The target is YdaS, the antitoxin of the YdaST toxin-antitoxin system from Gammaproteobacteria. The sequence used here may be a single domain of the protein.

Target sequence: MKNNQRETIKKAIDVVGTQNDLAKAIGVSQQMISKLLNNPEFPISSKTAVAIEQATNGKVTRKDLRPDERLKND

The binder is a 113-residue nanobody, with this starting sequence: QVQLQESGGGLVQPGGSLRLSCAASGTTFRLPLVGWYRQAPGKERELVASINSNGFLVYAESVEGRFTISRDNVKNTLYLQMNSLKPEDTAMYYCRDMDSGSWGQGTQVTVSS

Folding the sequences together gives this model.
């Protein structure tokens, strides 16, 4: 399976506005957004994934961001 | 297509208040994800506040505690109450249907003594 993290994060950015806008909306630094875009192997925390899901009104979901189904009952 | 029209901008002194309105029209009565953005001259447009279909609120740190987003589903209108205004808040303010990506035309807010 291809890792879609870069495309998934780009979609979240497009919904919210800019990289900086997404960072502010989910409570992380812009540097963290850039890291997620450029390092598809870097894991996205459950907290960050939920925040992105809420900020995009579900256009980008936790499952889209954490496709490894090792996600526990959060 | 959703059509959006902002109003309520103007000239105000520092510490003052304004209430922006955004009237939504078209085939959609209720917008699931909506927000206010602003753009100062020479700067990028930035998210100011948003509200999702469940009432989840986002605010830019620079406006948190001073601005309040709300909506009235009966009037099909999005609001931004802006209190304790600062010169740094001077910008063109836009409402946006974030689900479709549609933008309003904008309303100017100028905070100057």
């Amino acid at each position: 399976m291809k890792n879609n993290q870069r495309e998934t994060i780009k979609k979240a950015i497009d919904v919210v506005g800019t990289q900086n806008d997404l960072a502010k909306a989910i409570g992380v630094s812009q540097q963290m957004i850039s890291k997620l875009l450029n390092n598809p192997e870097f894991p996205i925390s459950s907290k960050t994934a939920v925040a992105i899901e809420q900020a995009t009104n579900g256009k980008v979901t936790r499952k889209d961001l954490r496709p490894d189904e090792r996600l526990k009952n959060d | 297509q959703v059509q959006l029209q902002e109003s309520g901008g103007g000239l105000v002194q520092p510490g003052g208040s304004l209430r922006l309105s955004c009237a939504a029209s078209g085939t959609t009565f209720r917008l699931p994800l909506v927000g206010w953005y602003r753009q100062a001259p020479g700067k990028e447009r930035e998210l100011v506040a948003s509200i999702n279909s469940n009432g989840f609120l986002v605010y830019a740190e620079s406006v948190e505690g001073r601005f309040t987003i709300s909506r009235d589903n009966v009037k099909n209108t999005l609001y931004l109450q802006m209190n304790s205004l600062k010169p740094e808040d001077t910008a063109m303010y836009y409402c946006r249907d974030m689900d479709s990506g549609s933008w309003g035309q904008g309303t100017q807010v100028t905070v100057s003594s």

Residues are numbered sequentially along each chain, not by an antibody scheme. The site on YdaS draws on two stretches. One includes helical Asp14, Val15 and Val16, loop residues Gly17 and Thr18, and helical Asn20, Asp21, Lys24 and Ala25. The other includes helical Gln54, Ala55 and Thr56, followed by Asn57 and Lys59 in a loop. The starting nanobody meets this surface with its three CDR loops and part of its framework.

All structures and binding effects described here are computed predictions, not laboratory measurements. Each trial edits the best design so far, called the baseline, and is compared with it.

The first trial changes proline 32 to glycine and valine 34 to alanine in CDR1, and the design is predicted to bind more tightly. The binder's position 32 only grazes the target's Asn57 before and after, and position 34 has no lasting contact, so the contacts do not explain the gain. Smaller residues may let the loop settle differently, but neither edit can be credited alone. Both enter the baseline.

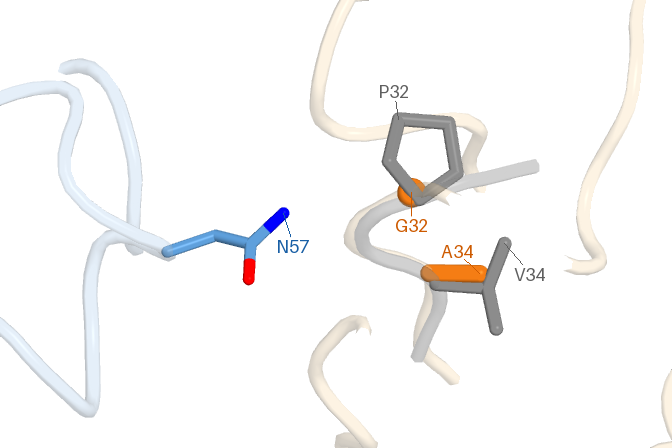
Proline 32 to glycine and valine 34 to alanine near the target's Asn57, with old side chains gray, new ones orange and target residues blue. The close-ups each come from a single predicted structure, whose polar contacts are dashed; the discussion ignores those that don't recur across predictions.

Trial 2 changes leucine 33 to phenylalanine in CDR1 and valine 58 to tryptophan in CDR2, a pair predicted to be helpful. Leu33 lies against the target's Thr56 and Asn57, and Phe33 reaches Val15 as well. Val58 covers the target's Ala25, while Trp58 extends to Lys24, whose long aliphatic stem suits an aromatic face. The binder's framework Glu44 also gains contact with the target's Thr18. The larger rings probably bury more surface, although their separate contributions are unresolved. Both are kept.

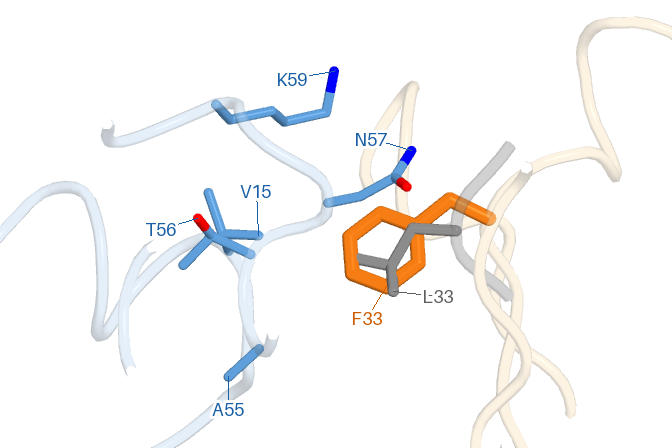
Leucine 33 to phenylalanine, with the target's Val15, Ala55, Thr56, Asn57 and Lys59.

In trial 3, phenylalanine 56 to tyrosine in CDR2 is predicted to be harmless. Either ring rests against the target's Gln54, and the added hydroxyl finds no new partner there. The baseline retains Phe56.

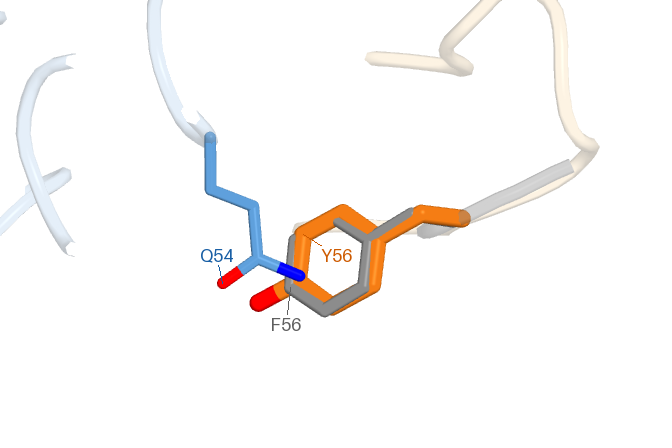
Phenylalanine 56 to tyrosine, with the target's Gln54.

Trial 4 changes glycine 32 to lysine, and predicted binding becomes tighter. Neither residue holds a steady contact with YdaS, so no direct interaction accounts for this. Lysine may restrain a loop that glycine leaves flexible, or its charge may act at a distance. Lys32 joins the baseline, in which the neighbouring Phe33 touches the target's Lys59 as well as Val15, Thr56 and Asn57.

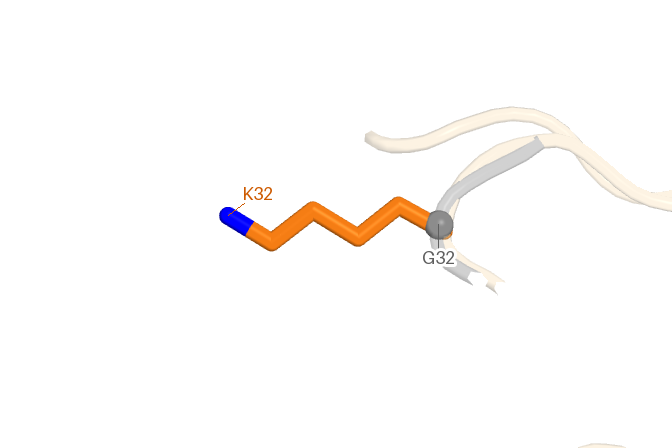
Glycine 32 to lysine, with no target residue near enough to be drawn.

Trial 5 combines phenylalanine 33 to tryptophan with arginine 96 to lysine in CDR3, and is predicted to bind far more weakly. The variant cannot be placed reliably on the target, so only the baseline's contacts can guide interpretation. There, Arg96 hydrogen-bonds to the backbone of the target's Asp14 and Val15. Lysine keeps the charge but lacks the broad guanidinium group that can span two carbonyls, while tryptophan may be too large for the space Phe33 occupies. Either could be responsible, and neither is kept.

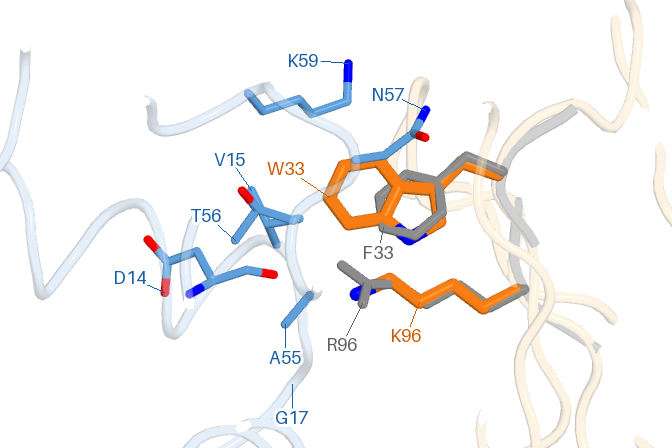
Phenylalanine 33 to tryptophan and arginine 96 to lysine, laid onto the baseline pose, with the target's Asp14, Val15, Thr56, Asn57 and Lys59.

Serine 53 to aspartate in CDR2, trial 6, leaves predicted binding about the same. Ser53 hydrogen-bonds to the target's Asn57 through both backbone and side chain, whereas Asp53 keeps only the backbone bond. The side-chain bond therefore seems dispensable, or else is offset by aspartate's charge. Ser53 stays.

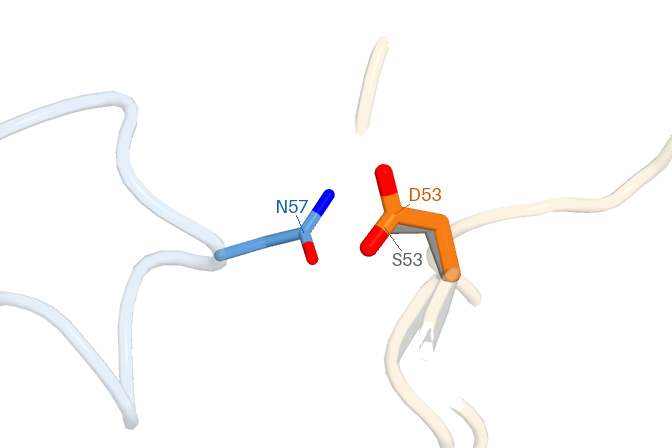
Serine 53 to aspartate, with the target's Asn57.

Trial 7 changes phenylalanine 33 to leucine and arginine 96 to tryptophan, which is predicted to be very harmful. No dependable complex emerges. Leucine offers less surface to the patch around the target's Val15, and a bulky, uncharged indole is unlikely to reproduce arginine's backbone bonds. The baseline stands.

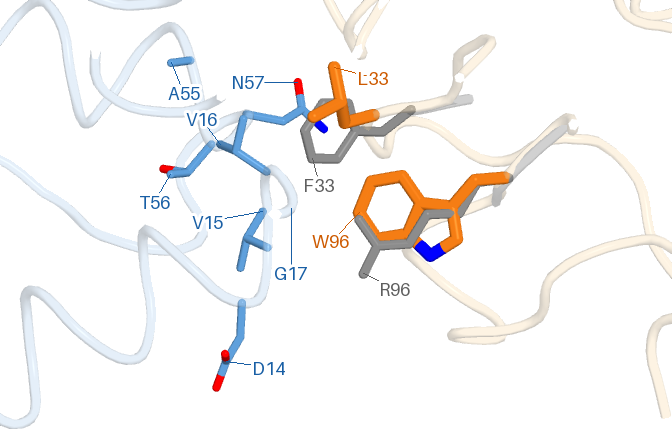
Phenylalanine 33 to leucine and arginine 96 to tryptophan, laid onto the baseline pose, with the target's Asp14, Val15, Thr56 and Asn57.

In trial 8, phenylalanine 33 to asparagine alone is predicted to weaken binding greatly, leaving the binder's position uncertain. This isolates the importance of Phe33, whose ring bridges both stretches of the site. A small polar amide presumably cannot replace its cover over the target's Val15, Thr56, Asn57 and Lys59. The edit is discarded.

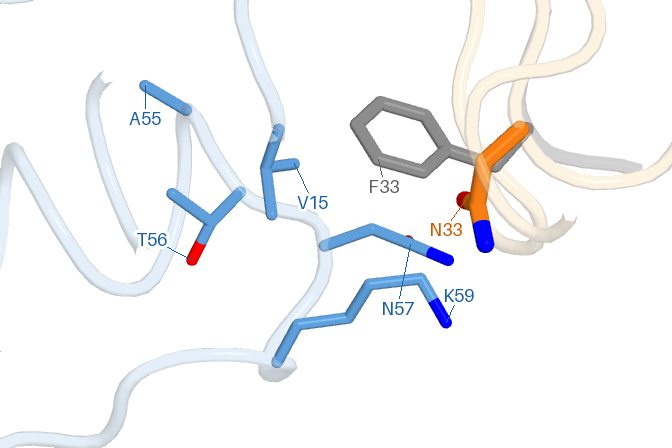
Phenylalanine 33 to asparagine, laid onto the baseline pose, with the target's Val15, Ala55, Thr56, Asn57 and Lys59.

Trial 9 returns phenylalanine 33 to leucine and tryptophan 58 to valine, and is predicted to bind much more weakly. Leu33 touches the target's Ala55, Thr56 and Asn57 but misses Val15 and Lys59. Val58 retains the target's Ala25 without Lys24, and the binder's Glu44 loses Thr18. This mirrors trial 2 and supports the value of the two aromatics as a pair, so both remain.

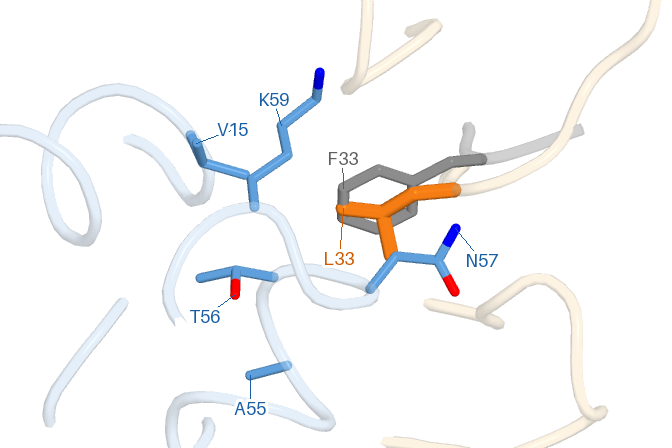
Phenylalanine 33 to leucine, with the target's Val15, Ala55, Thr56, Asn57 and Lys59.

Trial 10 alters CDR3 with arginine 96 to histidine and methionine 98 to lysine, and is predicted to be strongly harmful. The binding mode becomes unclear. Histidine is probably too short to make Arg96's bonds. Met98 only brushes the target's Val15, Val16 and Lys59, but lysine there would bring a positive charge near two hydrophobic residues and a like charge. Neither edit is adopted.

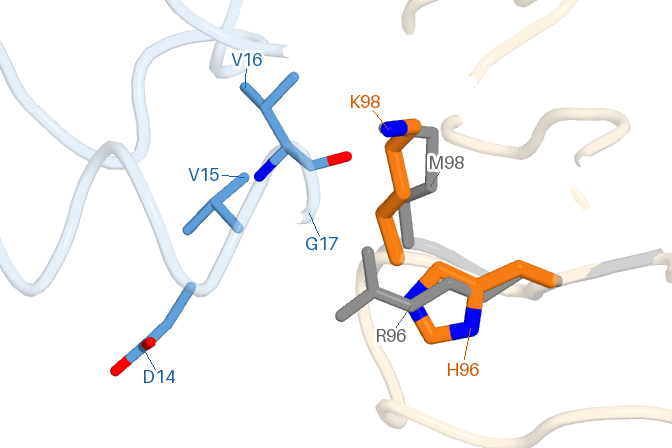
Arginine 96 to histidine and methionine 98 to lysine, laid onto the baseline pose, with the target's Asp14, Val15, Val16 and Gly17.

With phenylalanine 33 to glycine and methionine 98 to phenylalanine, trial 11 is predicted to bind far more weakly, and yields no trustworthy arrangement. Glycine removes the side chain lying across the target's Val15 and Lys59. A ring at position 98, near those same residues, does not appear to compensate, though its own effect is unknown. The baseline is unchanged.

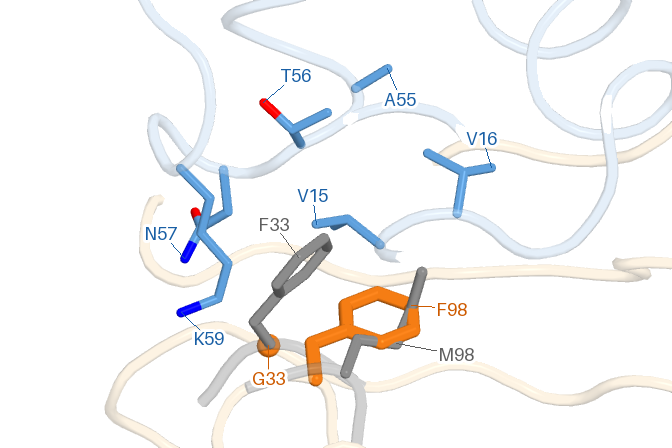
Phenylalanine 33 to glycine and methionine 98 to phenylalanine, laid onto the baseline pose, with the target's Val15, Val16, Thr56, Asn57 and Lys59.

Trial 12 changes serine 53 to arginine and phenylalanine 56 to leucine, and predicted binding is much weaker. The complex is too uncertain to read. Arginine could crowd the target's Asn57 or be repelled by Lys59, while leucine removes the flat ring that meets Gln54. Both edits are dropped.

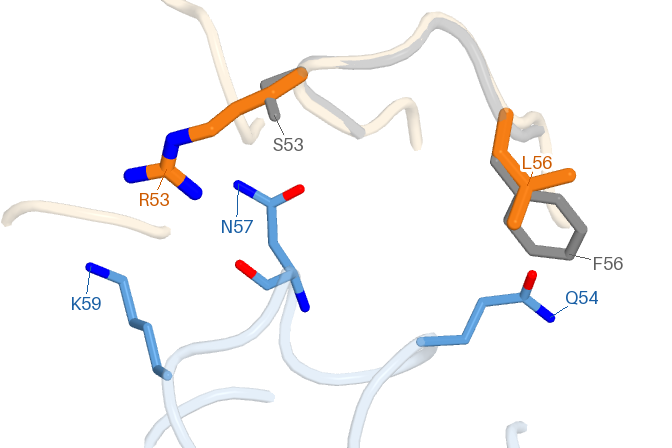
Serine 53 to arginine and phenylalanine 56 to leucine, laid onto the baseline pose, with the target's Gln54, Asn57 and Lys59.

Asparagine 52 to serine in CDR2 and arginine 96 to tyrosine, trial 13, are together predicted to be very harmful, and the binder finds no well-defined position. In the baseline, Asn52 hydrogen-bonds to the target's Gln54 backbone and lies against Asn57. Serine may not reach that backbone, and tyrosine's single hydroxyl is a poor substitute for arginine's several donors. The pair is set aside.

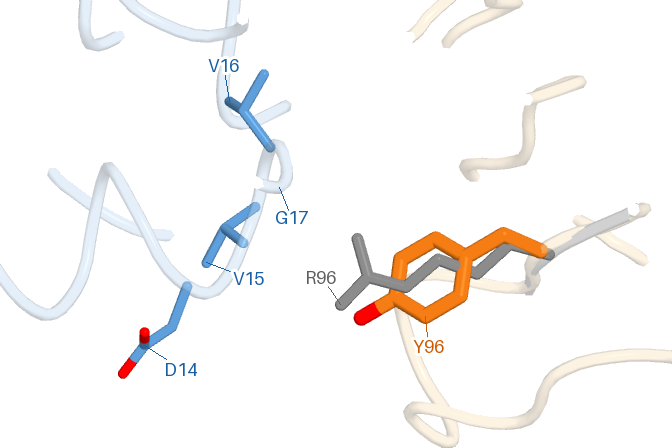
Arginine 96 to tyrosine, laid onto the baseline pose, with the target's Asp14, Val15, Val16 and Gly17.

Trial 14 changes asparagine 52 to alanine and phenylalanine 56 to aspartate, and is predicted to bind far more weakly. Its placement is again unreliable. Both original residues engage the target's Gln54, so losing the amide and the ring together plausibly releases that end of the site. Asn52 and Phe56 are retained.

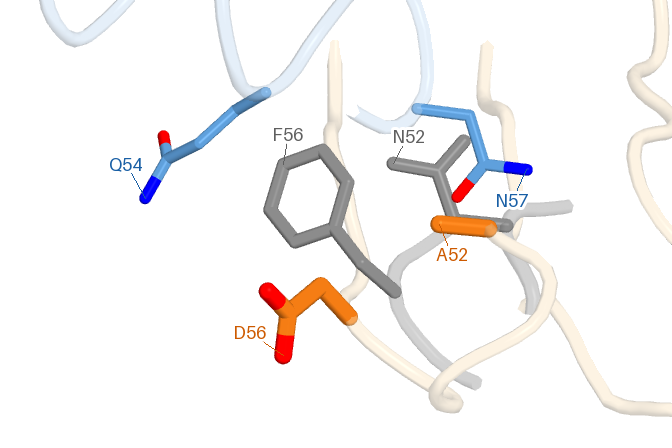
Asparagine 52 to alanine and phenylalanine 56 to aspartate, with the target's Gln54 and Asn57.

In trial 15, arginine 96 to phenylalanine with aspartate 99 to glycine is predicted to do severe harm, and no credible complex forms. Phenylalanine's side chain cannot hydrogen-bond to the target's Asp14 and Val15, and glycine cannot make Asp99's salt bridge with the target's Lys59. CDR3 thus gives up both polar anchors, in a loss that cannot be apportioned. The baseline holds.

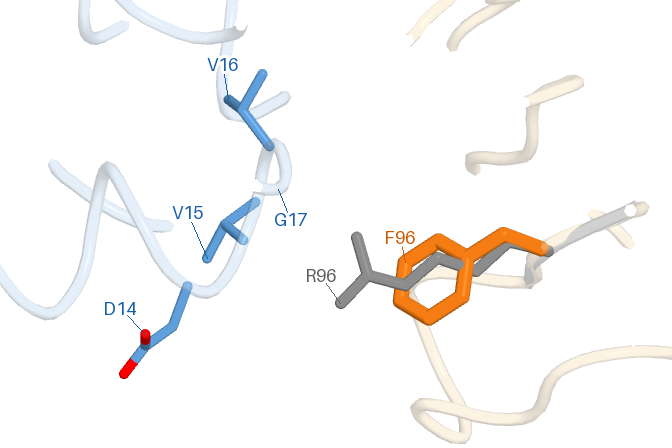
Arginine 96 to phenylalanine, laid onto the baseline pose, with the target's Asp14, Val15, Val16 and Gly17.

Trial 16, serine 53 to threonine, is predicted to bind more weakly. Both hydrogen bonds to the target's Asn57 survive, so the contacts do not explain the decline. Since aspartate is tolerated, threonine's branching close to the backbone may be what strains the loop. Serine is kept.

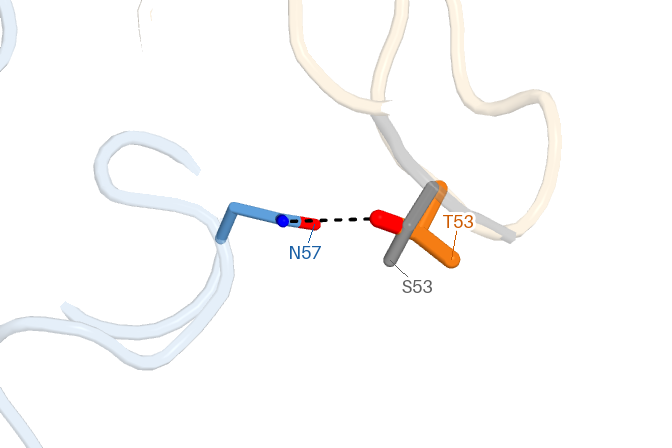
Serine 53 to threonine, with the target's Asn57.

Trial 17 changes phenylalanine 33 to tyrosine and serine 53 to tyrosine, and is predicted to be highly harmful. The binder's orientation is unresolved. Both positions face the target's Asn57, where an added hydroxyl and a whole new ring may compete for room. Neither is carried forward.

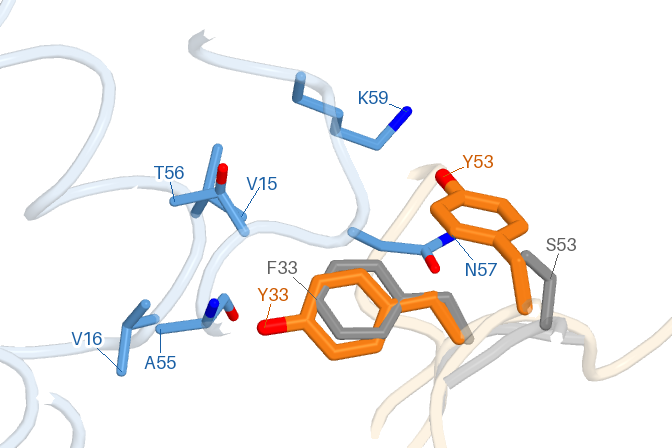
Phenylalanine 33 and serine 53 each to tyrosine, laid onto the baseline pose, with the target's Val15, Thr56, Asn57 and Lys59.

Asparagine 52 to threonine and tryptophan 58 to valine, in trial 18, give much weaker predicted binding. Thr52 still touches the target's Asn57 but loses the Gln54 backbone bond, and Val58 covers Ala25 without reaching Lys24. Each shorter side chain forfeits an interaction, and either loss may matter. The baseline is unaltered.

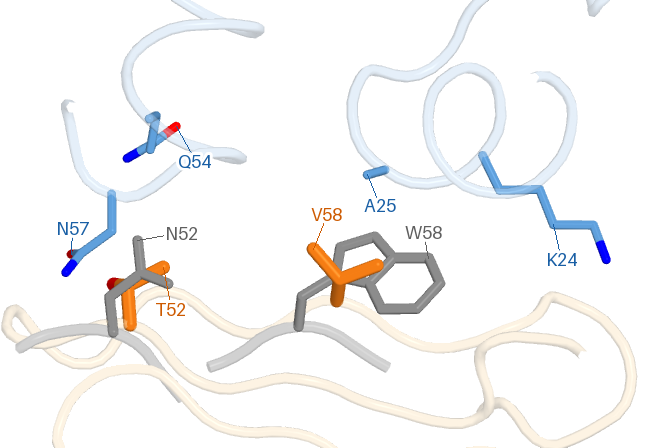
Asparagine 52 to threonine and tryptophan 58 to valine, with the target's Lys24, Ala25, Gln54 and Asn57.

Trial 19 pairs phenylalanine 33 to leucine with phenylalanine 56 to tyrosine, and is predicted to bind far more weakly, with no convincing placement. Because Tyr56 alone is predicted to be harmless in trial 3, the likelier cause is Leu33, which falls short of the target's Val15 and Lys59 in trial 9. An effect of the combination cannot be excluded. Both edits are rejected.

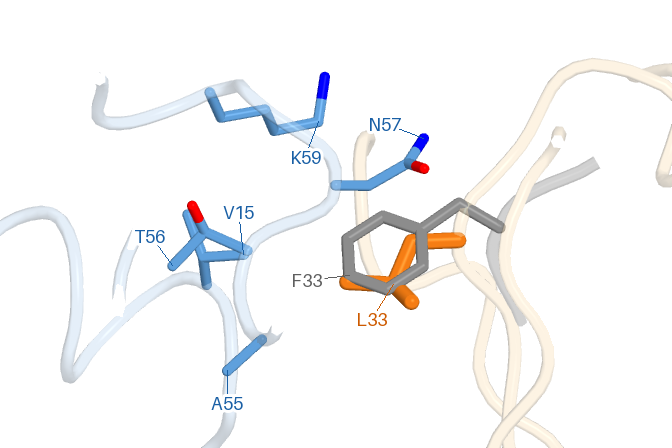
Phenylalanine 33 to leucine, laid onto the baseline pose, with the target's Val15, Ala55, Thr56, Asn57 and Lys59.

The best design overall is the baseline reached in trial 4, carrying Lys32, Phe33, Ala34 and Trp58. It is predicted to bind far more tightly than the starting nanobody, with a confidently modelled interface.

Final sequence: QVQLQESGGGLVQPGGSLRLSCAASGTTFRLKFAGWYRQAPGKERELVASINSNGFLWYAESVEGRFTISRDNVKNTLYLQMNSLKPEDTAMYYCRDMDSGSWGQGTQVTVSS

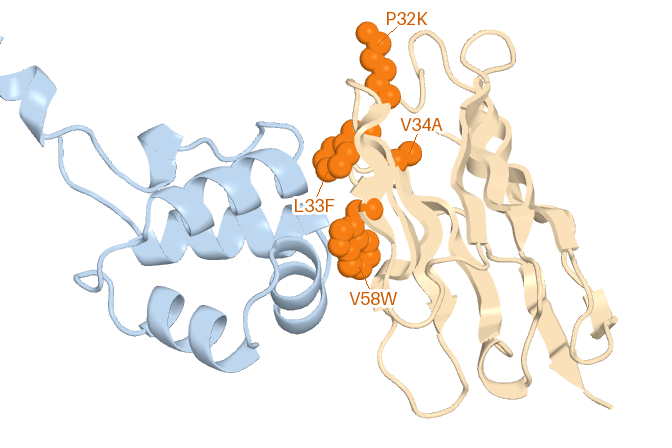
The whole final complex, with the target pale blue, the binder pale orange and side chains that differ from the start as orange spheres.

Against YdaS, the predictions favor aromatic cover combined with polar side chains long enough to reach the target's backbone. The clearest preference is for phenylalanine at binder position 33, spanning the target's Val15, Thr56, Asn57 and Lys59. Tryptophan is favored at 58, over Lys24 and Ala25, and phenylalanine or tyrosine at 56, against Gln54. The polar anchors are Arg96 at the backbone of the target's Asp14 and Val15, Asn52 at the backbone of Gln54, and Asp99 at Lys59, although these three and Trp58 are tested only alongside other edits. Position 53 suits serine or aspartate beside the target's Asn57, and Lys32 with Ala34 appears to help indirectly.

The framework completes the interface through unedited contacts: Tyr37 with the target's Val16, Glu44 with Thr18, Glu46 in a salt bridge with Lys24, and Leu47 with Asp21. The predictions argue against small or polar replacements for Phe33 and against threonine at 53. With less certainty, they also discourage larger rings at 33, bulk at 53, shorter side chains at 52 or 58, and any of the tested substitutes for Arg96.